# Editing a nanobody against phosphoglycolate phosphatase

The nanobody covered a patch of phosphoglycolate phosphatase where helices presented aromatic and aliphatic side chains, bordered by loops and charged residues. All structures and changes in binding described here were computed, not measured.

Target sequence: MTPALAIFDCDGVLVDSEGPTNALLADDLRAHGLDVPGPQIPALFVGGTMEGVFHKARAMGAALPDDWVDRFYGRMFARLADGVPMIDGVGAVLDALETRGVAIWVASNGPMAKMEITLTPHGLWDRFAGRILSRDDFAPKPAPDMVLHALAANGTDKAQAVMIDDSPTGCGAGIAAGIRTIGYAAETDPDRLRAAGVEIARSMPELAAMLDLPTG

Starting nanobody: EVQLLESGGGEVQPGGSLRLSCAASGFSFRWFNMSWYRQAPGKQREWVSYISPLGSTRYAESVKGRFTISRDNAKNTLYLQMSSLRAEDTAVYYCAKGPDIFSFGDDDGGVDVWGQGTLVTVKP

Predicted starting complex, target first:
């Protein structure tokens, strides 16, 4: 069934910002004497700010200069501005939805500024203008607040809306709002999403088929 | 230590203008979202405006067209130019620093550090 409103998570569904920034940090730390593979970065620095990363990495042996945090913020913003990849196939899904007259919105626990940086190179910042919702302005997922706002603003019945998110937290927001929720499980363990009782899509072509859109 | 020090508040006639300043120190100012909030007597603190590291701005509906947020990264200073002031704009205005955009873990709701506040009084 093709919906009248589709609400997308940002990171992990529209763009992959974390992979490139984790790789940049891993490369920088290796250049300063601490060899941590990019995929291990989130677990090593969980809950940390860049100031926290600085102190922990130095304690682990990285030879970071005193001005490292300011310089590294600059490098991270430059890396995001160069363009992070869109999630494979999502552009075609967005095009097909809009061709069918489906409203597309973003609901993210990420800050608005990061979405501006990561979405702008793909034209998505302007494409979603006025329809990007962030925890900057709303109770974060799994609270239904962003989803309910999109429904009200778009004038869409719950039965005609879908939420697409790659996390149990984001899927929880769709469930709490009472709308069809599809867990996008290309990188997420699908068992975590199945436990939430949502439909699962493992690729964007599969998501398109589940929404009765042209595949390919 | 992160510090945010507001100035520029005062009394003004309806229709008047004020410019608030917020001197920031103790963090890499240019790389953070910065915001203004306000709290009228007996009310909860409410969001007024923000500005991103790239200069993107947003405004509460009640102030659109009357207030302009800006930043000077060379001076580590956030500004709020207020014009066409009304009695309902009377409040303590707070400068606010957003959380780290690149943190690894849970966000804390969009404000990391608050300033001391500066009082704006618009005469009846």
């Amino acid at each position: 069934m093709t919906p009248a409103l589709a609400i997308f998570d940002c990171d992990g569904v529209l763009v992959d910002s974390e992979g490139p920034t984790n790789a940049l940090l891993a490369d920088d730390l290796r250049a300063h004497g601490l060899d941590v593979p990019g995929p291990q970065i989130p677990a090593l620095f969980v809950g940390g700010t860049m100031e926290g990363v600085f102190h922990k990495a130095r304690a682990m042996g990285a030879a970071l200069p005193d001005d490292w945090v300011d310089r590294f913020y600059g490098r991270m913003f430059a890396r995001l501005a160069d363009g992070v990849p869109m999630i494979d196939g999502v552009g075609a899904v967005l095009d097909a939805l809009e061709t069918r007259g489906v409203a597309i919105w973003v609901a993210s626990n990420g800050p608005m500024a990061k979405m501006e940086i990561t979405l702008t190179p793909h034209g998505l910042w302007d494409r979603f203008a006025g329809r990007i919702l962030s925890r900057d302005d709303f109770a974060p997922k799994p609270a239904p607040d962003m989803v309910l706002h999109a429904l009200a603003a778009n004038g869409t019945d719950k039965a005609q809306a879908v939420m697409i998110d790659d996390s149990p937290t984001g899927c929880g927001a769709g469930i709490a709002a009472g709308i069809r929720t599809i867990g996008y499980a290309a990188e997420t363990d699908p068992d975590r999403l199945r436990a939430a009782g949502v439909e699962i899509a493992r690729s964007m072509p599969e998501l398109a088929a589940m929404l009765d859109l042209p595949t390919g | 230590e992160v510090q945010l020090l507001e100035s520029g508040g005062g009394e003004v006639q309806p229709g008047g203008s004020l410019r608030l300043s917020c001197a920031a120190s103790g963090f890499s100012f240019r790389w953070f979202n910065m915001s203004w909030y306000r709290q009228a007597p007996g009310k909860q603190r409410e969001w007024v405006s923000y500005i991103s590291p790239l200069g993107s701005t947003r405004y509460a509906e009640s102030v659109k067209g009357r207030f302009t947020i800006s930043r000077d990264n060379a001076k580590n200073t956030l500004y709020l130019q207020m014009s066409s002031l009304r009695a309902e704009d009377t409040a303590v205005y707070y400068c606010a620093k957003g959380p780290d955009i690149f943190s690894f873990g849970d966000d804390d709701g969009g404000v990391d550090v608050w300033g001391q506040g500066t009082l704006v009084t618009v005469k009846p």

Numbering runs sequentially along each chain and follows no antibody scheme. Each mutant was made from, and compared with, the best design so far, called the reference.

## D100R

Asp100 in CDR3 lay against target Thr49 and hydrogen-bonded to target Tyr73 and the Met50 backbone. For the D100R mutant, the predicted strength of binding shrank. No reliable pose emerged, but a long, positive arginine presumably could not replace a compact hydrogen-bond acceptor.

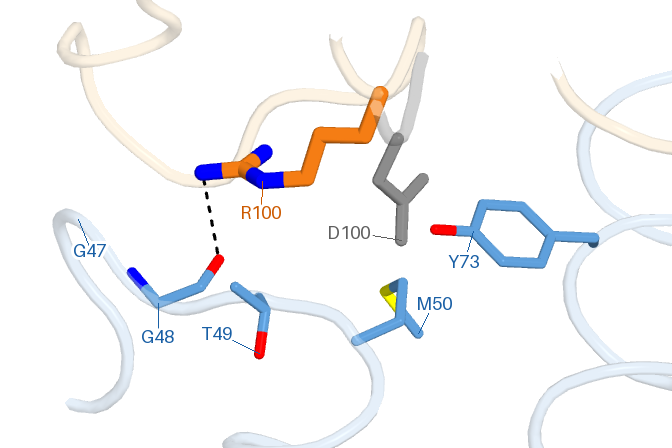
D100R near target Thr49, Met50 and Tyr73, with the old side chain gray, the new one orange and target residues blue. The close-ups each come from a single predicted structure, whose polar contacts are dashed; the description keeps to bonds found in a majority of the models.

## P53N + L54D + I101V

In CDR2, Pro53 touched target Phe77 and Leu54 touched target Ile117, while Ile101 in CDR3 sat among target Phe77, Pro111, Ala113 and Lys114. The mutant was predicted to bind less strongly. Its placement was uncertain; two polar replacements and a shorter side chain may have weakened the hydrophobic packing.

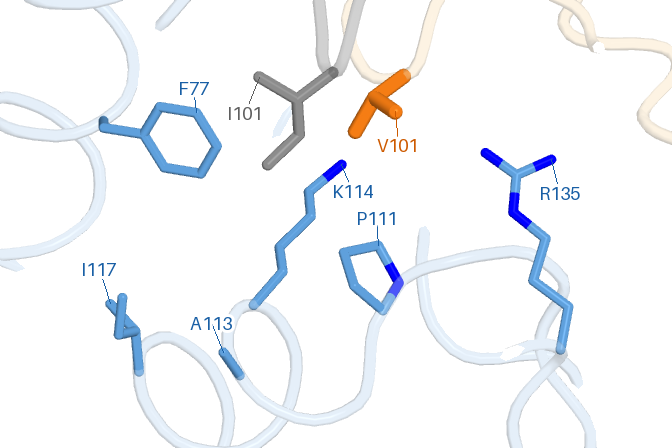
I101V among target Phe77, Pro111, Ala113 and Lys114.

## W31D + F32V + D108Q

Trp31 in CDR1 hydrogen-bonded to target Asp70 and covered Tyr73, Gly74 and Phe77. Binder Phe32 also met that tyrosine, whereas Asp108 in CDR3 had no steady partner. This mutant was expected to bind far less avidly than the reference. It could not be placed confidently. Losing two aromatic rings and putting an acid near target Asp70 were plausible causes.

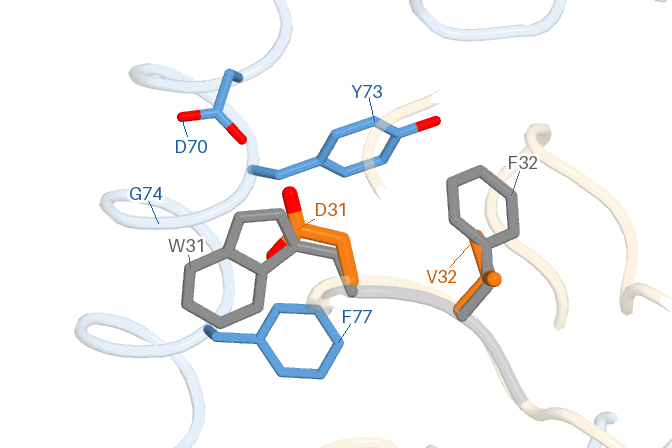
W31D + F32V laid onto the reference pose, beside target Asp70, Tyr73 and Phe77.

## W31M + L54I + F102L

Binder Trp31 covered the helix around target Tyr73, and binder Leu54 met target Ile117. Phe102 in CDR3 nestled among target Met50, Tyr73, Met76, Phe77 and Leu80. Here the edits sharply lowered predicted binding. No dependable pose was found. Since all the replacements were hydrophobic, ring size and shape may have mattered beyond greasiness alone.

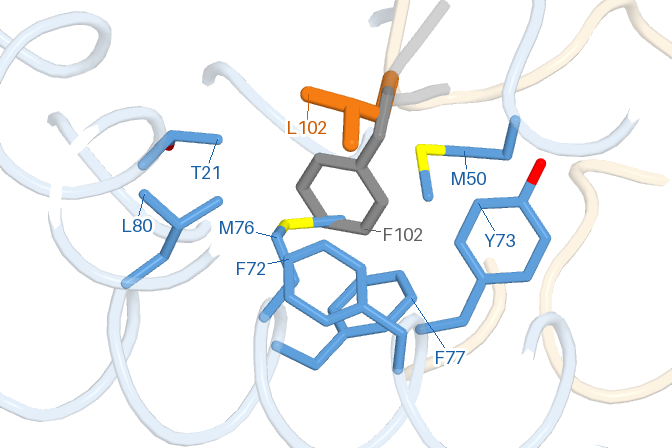
F102L among target Met50, Tyr73, Met76, Phe77 and Leu80.

## S28K + W31I + F104H

Ser28 and Trp31 in CDR1 both hydrogen-bonded to target Asp70. Phe104 in CDR3 touched target Leu25, Ile41, Phe45, Val46, Met50 and Val53, and bonded backbone to backbone with Gly47 and Gly48. Predicted binding strength shrank greatly. The geometry was unresolved, though removing large hydrophobic rings from two separate patches could explain the loss.

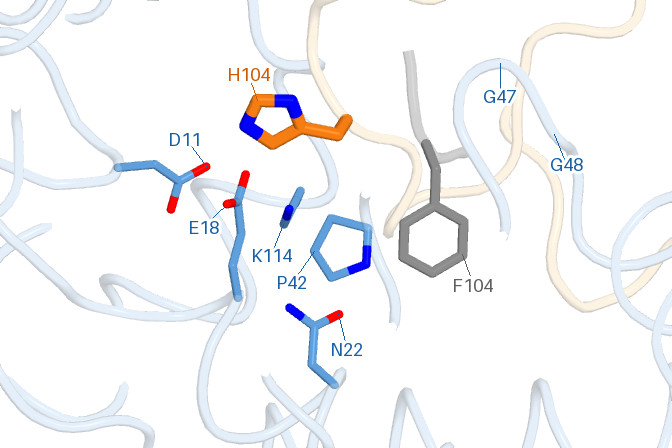
F104H laid onto the reference pose, near target Glu18, Asn22, Gly47 and Gly48.

## F32L

Phe32 in CDR1 touched only target Tyr73. The F32L mutant was predicted to bind about as strongly, and the reference stayed unchanged. Leucine kept the tyrosine contact, although binder Phe104 lost target Val46. An aromatic ring seemed dispensable at position 32.

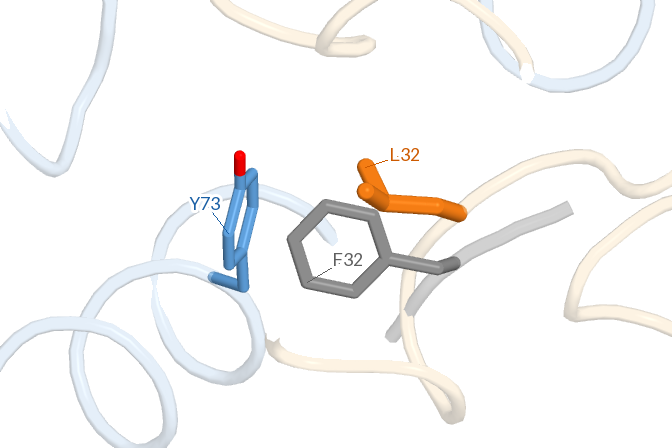
F32L beside target Tyr73.

## L54R + R58Y + D108N

In CDR2, Leu54 rested on target Ile117 and Arg58 formed a salt bridge with target Asp137; binder Asp108 had no stable contact. The mutant was expected to bind less avidly than the reference. No pose was trustworthy, but tyrosine cannot form that salt bridge, and arginine may have suited the isoleucine surface poorly.

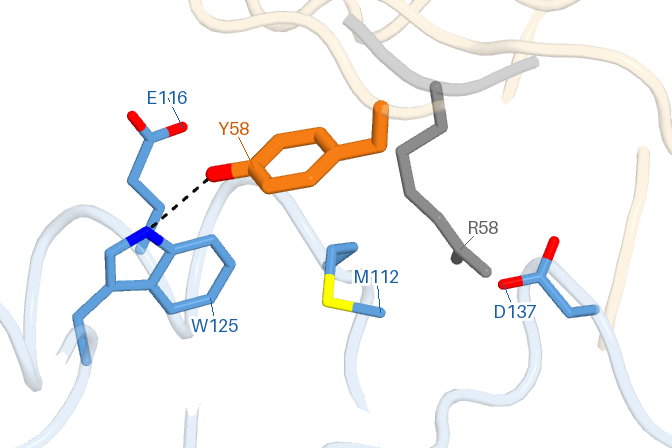
R58Y near target Met112, Glu116, Trp125 and Asp137.

## S103I

Ser103 in CDR3 only grazed target Gly48 and Thr49. Here S103I raised predicted binding, and the mutant became the reference.

The isoleucine found no steady partner, so its own contacts did not explain the gain. Elsewhere, binder Asn33, Trp47 and Pro99 reached target Asp136, Asp137 and Arg135, respectively. Binder Asp100 lost target Thr49, and binder Phe104 lost target Val46 and its bond to Gly48. The edit may have acted indirectly, through the shape of the loop.

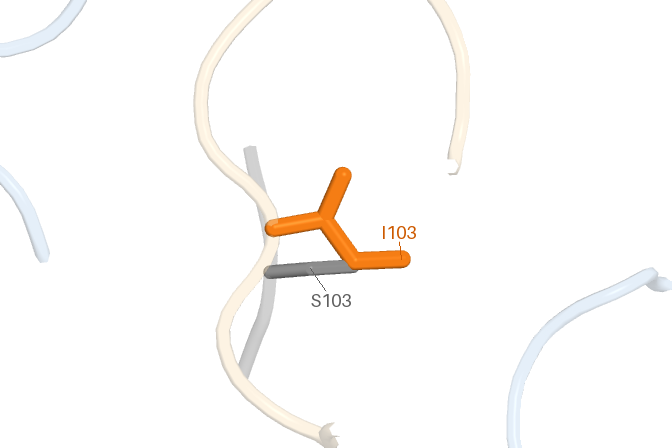
S103I, with the old binder laid onto the new pose and no target residue close enough to draw.

## D108G

In the new reference, Asp108 in CDR3 formed a salt bridge with target Arg135. For the D108G mutant, predicted binding strength fell steeply. The complex could not be modelled with confidence. Glycine removed the charge and may also have loosened the loop.

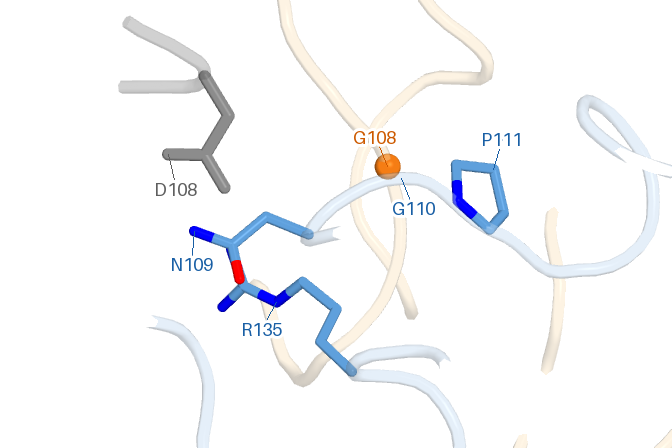
D108G laid onto the reference pose, near target Asn109, Pro111 and Arg135.

## F29L + N33S + I103F

Asn33 in CDR1 hydrogen-bonded to target Asp136, while binder Phe29 and Ile103 made no lasting contact. The mutant was predicted to bind much more strongly, and all three edits were carried forward.

Phe103 spread across target Phe45, Gly48, Thr49, Met50 and Val53. Binder Leu29 stayed unengaged, and Ser33 just brushed target Ala113. The pose shifted, bringing binder Ser52 and Leu54 onto target Glu116. A broad ring on a largely hydrophobic patch was a likely contributor, although the edits were not tested separately.

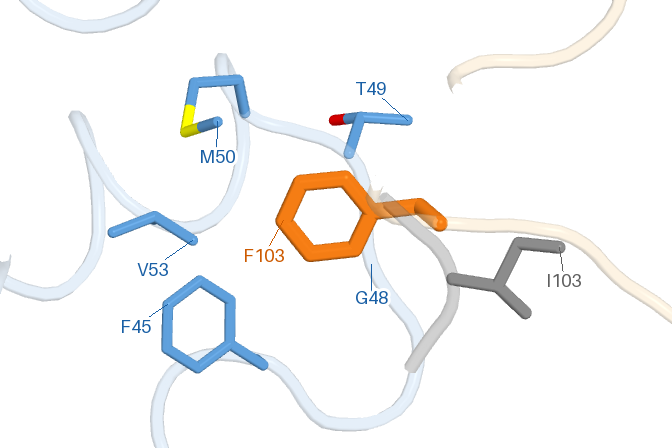
I103F against target Phe45, Met50 and Val53, with the old binder laid onto the new pose.

## W31V + F32W + D106M

Binder Trp31 still bonded to target Asp70 and, like Phe32, leaned on target Tyr73. Asp106 in CDR3 skimmed target Arg135 and Pro140. The mutant was expected to bind far less avidly than the reference.

Val31 still reached target Tyr73, Gly74 and Phe77 but lacked the hydrogen bond, and Trp32 stayed on the tyrosine. The pose moved, and binder Asp100 lost its bond to target Tyr73. Touching the same neighbours was apparently no substitute for those bonds and the broad indole at position 31.

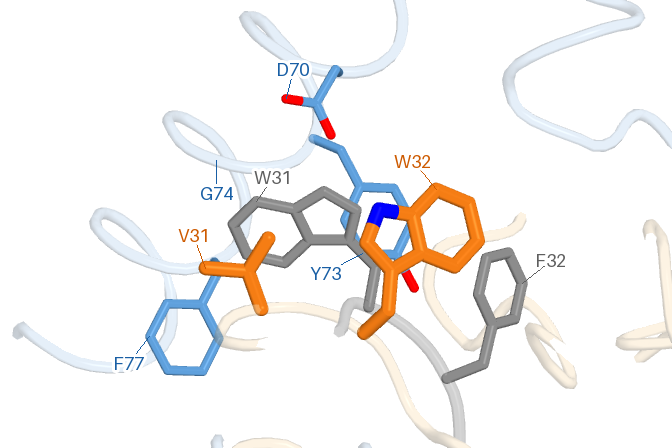
W31V + F32W beside target Asp70, Tyr73, Gly74 and Phe77.

## F103N

Binder Phe103 covered the patch around target Phe45, Met50 and Val53. Here F103N lowered predicted binding. Asparagine made only glancing contact with target Gly48, and binder Phe104 left target Gly110 and Pro111. This single edit supported a direct contribution from the ring.

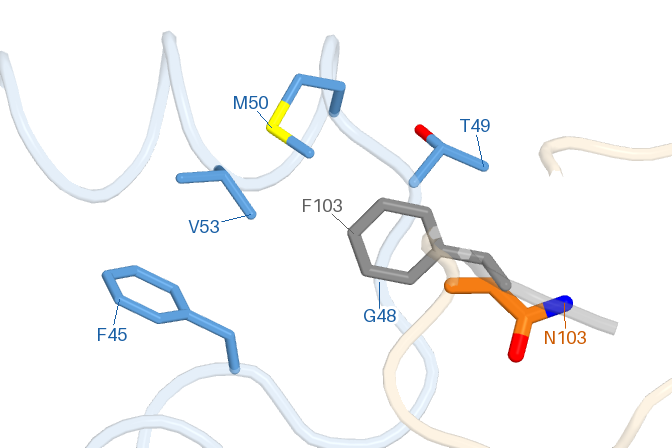
F103N near target Phe45, Gly48, Met50 and Val53.

## S52D + L54G + F104M

In CDR2, Ser52 hydrogen-bonded to target Glu116, and Leu54 touched target Glu116 and Ile117. Binder Phe104 now lay along target Asn109, Gly110 and Pro111. Computed binding strength shrank markedly. No clear pose resulted; repulsion between the new aspartate and the glutamate may have compounded a loss of packing.

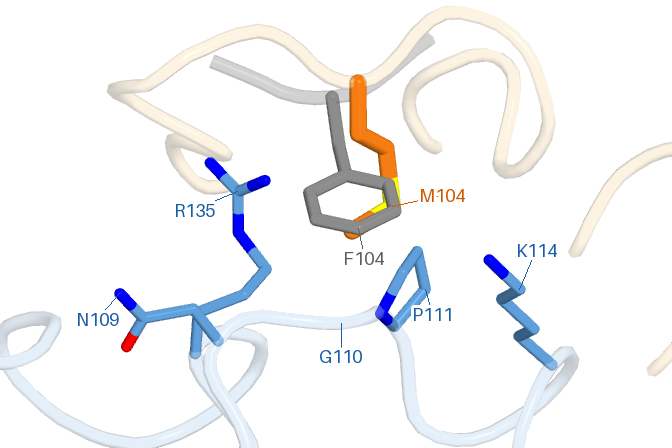
F104M laid onto the reference pose, near target Asn109, Gly110 and Pro111.

## D100W + F102Y + D107E

In CDR3, Asp100 bonded to target Tyr73, Phe102 filled its hydrophobic pocket, and Asp107 scarcely reached target Arg135 and Pro140. The mutant was predicted to bind much less strongly.

In a shifted pose, Trp100 met target Met50, Tyr73 and Met76. Tyr102 touched target Thr21 and Met76 and bonded to Asn22, while Glu107 made a backbone bond to target Arg135. These additions apparently failed to offset the lost pocket contacts at position 102 and the broken bond between binder Trp31 and target Asp70.

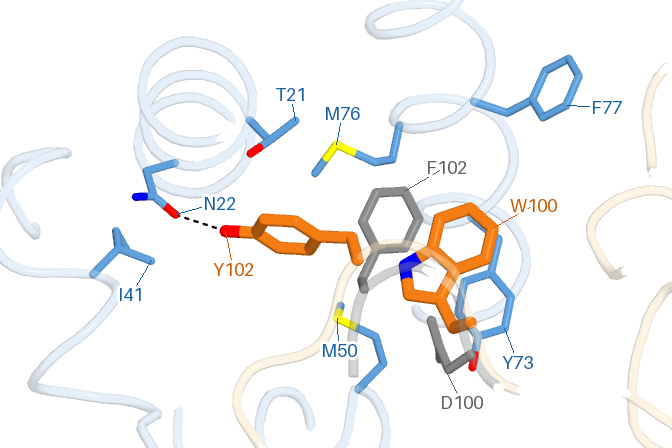
D100W + F102Y among target Asn22, Met50, Tyr73 and Met76.

## Y50I

Tyr50 in CDR2 lightly brushed target Met112 and Ala113. The Y50I mutant was expected to bind about as well as the reference, which was retained. Isoleucine made no persistent contact, suggesting that the tyrosine had contributed little.

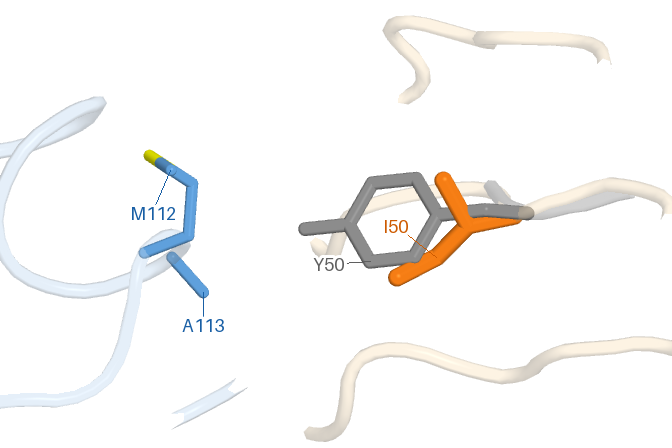
Y50I near target Met112 and Ala113.

## D100Y

Binder Asp100 lay against target Tyr73 and hydrogen-bonded to it. Here D100Y lowered predicted binding. The new ring touched target Met50, Val69 and Tyr73, but the pose changed: binder Trp31 lost its bond to target Asp70, and binder Ile101 left target Phe77. As with arginine and tryptophan, extra bulk here seemed hard to accommodate.

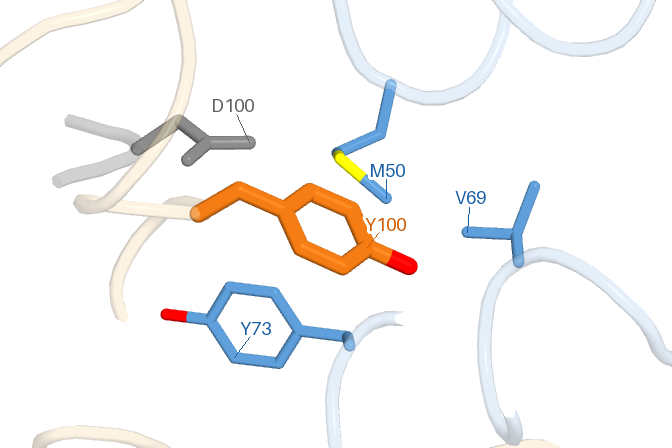
D100Y against target Met50, Val69 and Tyr73.

## The resulting design: F29L + N33S + S103F

The best design was the F29L + N33S + I103F mutant, built on S103I. It was predicted to bind far more strongly than the start, with moderate confidence in its modelled interface.

Final sequence: EVQLLESGGGEVQPGGSLRLSCAASGFSLRWFSMSWYRQAPGKQREWVSYISPLGSTRYAESVKGRFTISRDNAKNTLYLQMSSLRAEDTAVYYCAKGPDIFFFGDDDGGVDVWGQGTLVTVKP

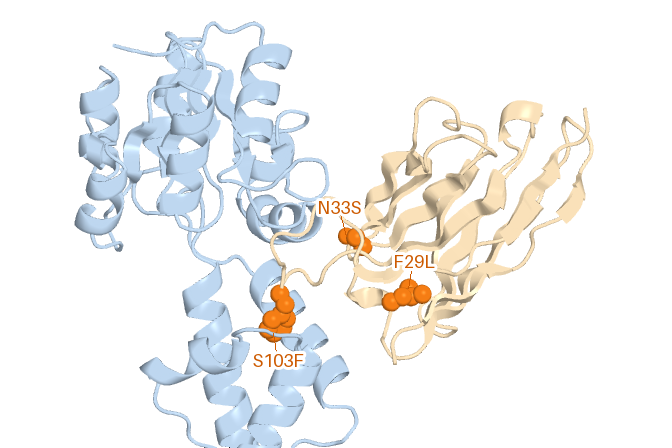
The whole final complex, with the target pale blue, the binder pale orange and side chains changed from the start as orange spheres.

## What this target wants

The predictions favored a hydrophobic CDR3: Ile101 against target Phe77 and Pro111, Phe102 in the pocket lined by target Met50, Met76 and Leu80, Phe103 over target Phe45 and Val53, and Phe104 along target Asn109 to Pro111. Binder Trp31 added a broad ring and a bond to target Asp70. Every mutant replacing Trp31, Phe102 or Phe104 fared far worse, though always alongside other edits.

Around this core, the predictions favored aspartates at binder positions 100 and 108. The best design also paired binder Ser52 and Ser56 with target Glu116, binder Leu54 with target Ile117, and binder Arg58 with target Asp137. F32L and Y50I were tolerated. The predictions argued against bulk at 100, asparagine at 103 and glycine at 108, and less directly against shrinking the core aromatics or adding charge at 52 and 54.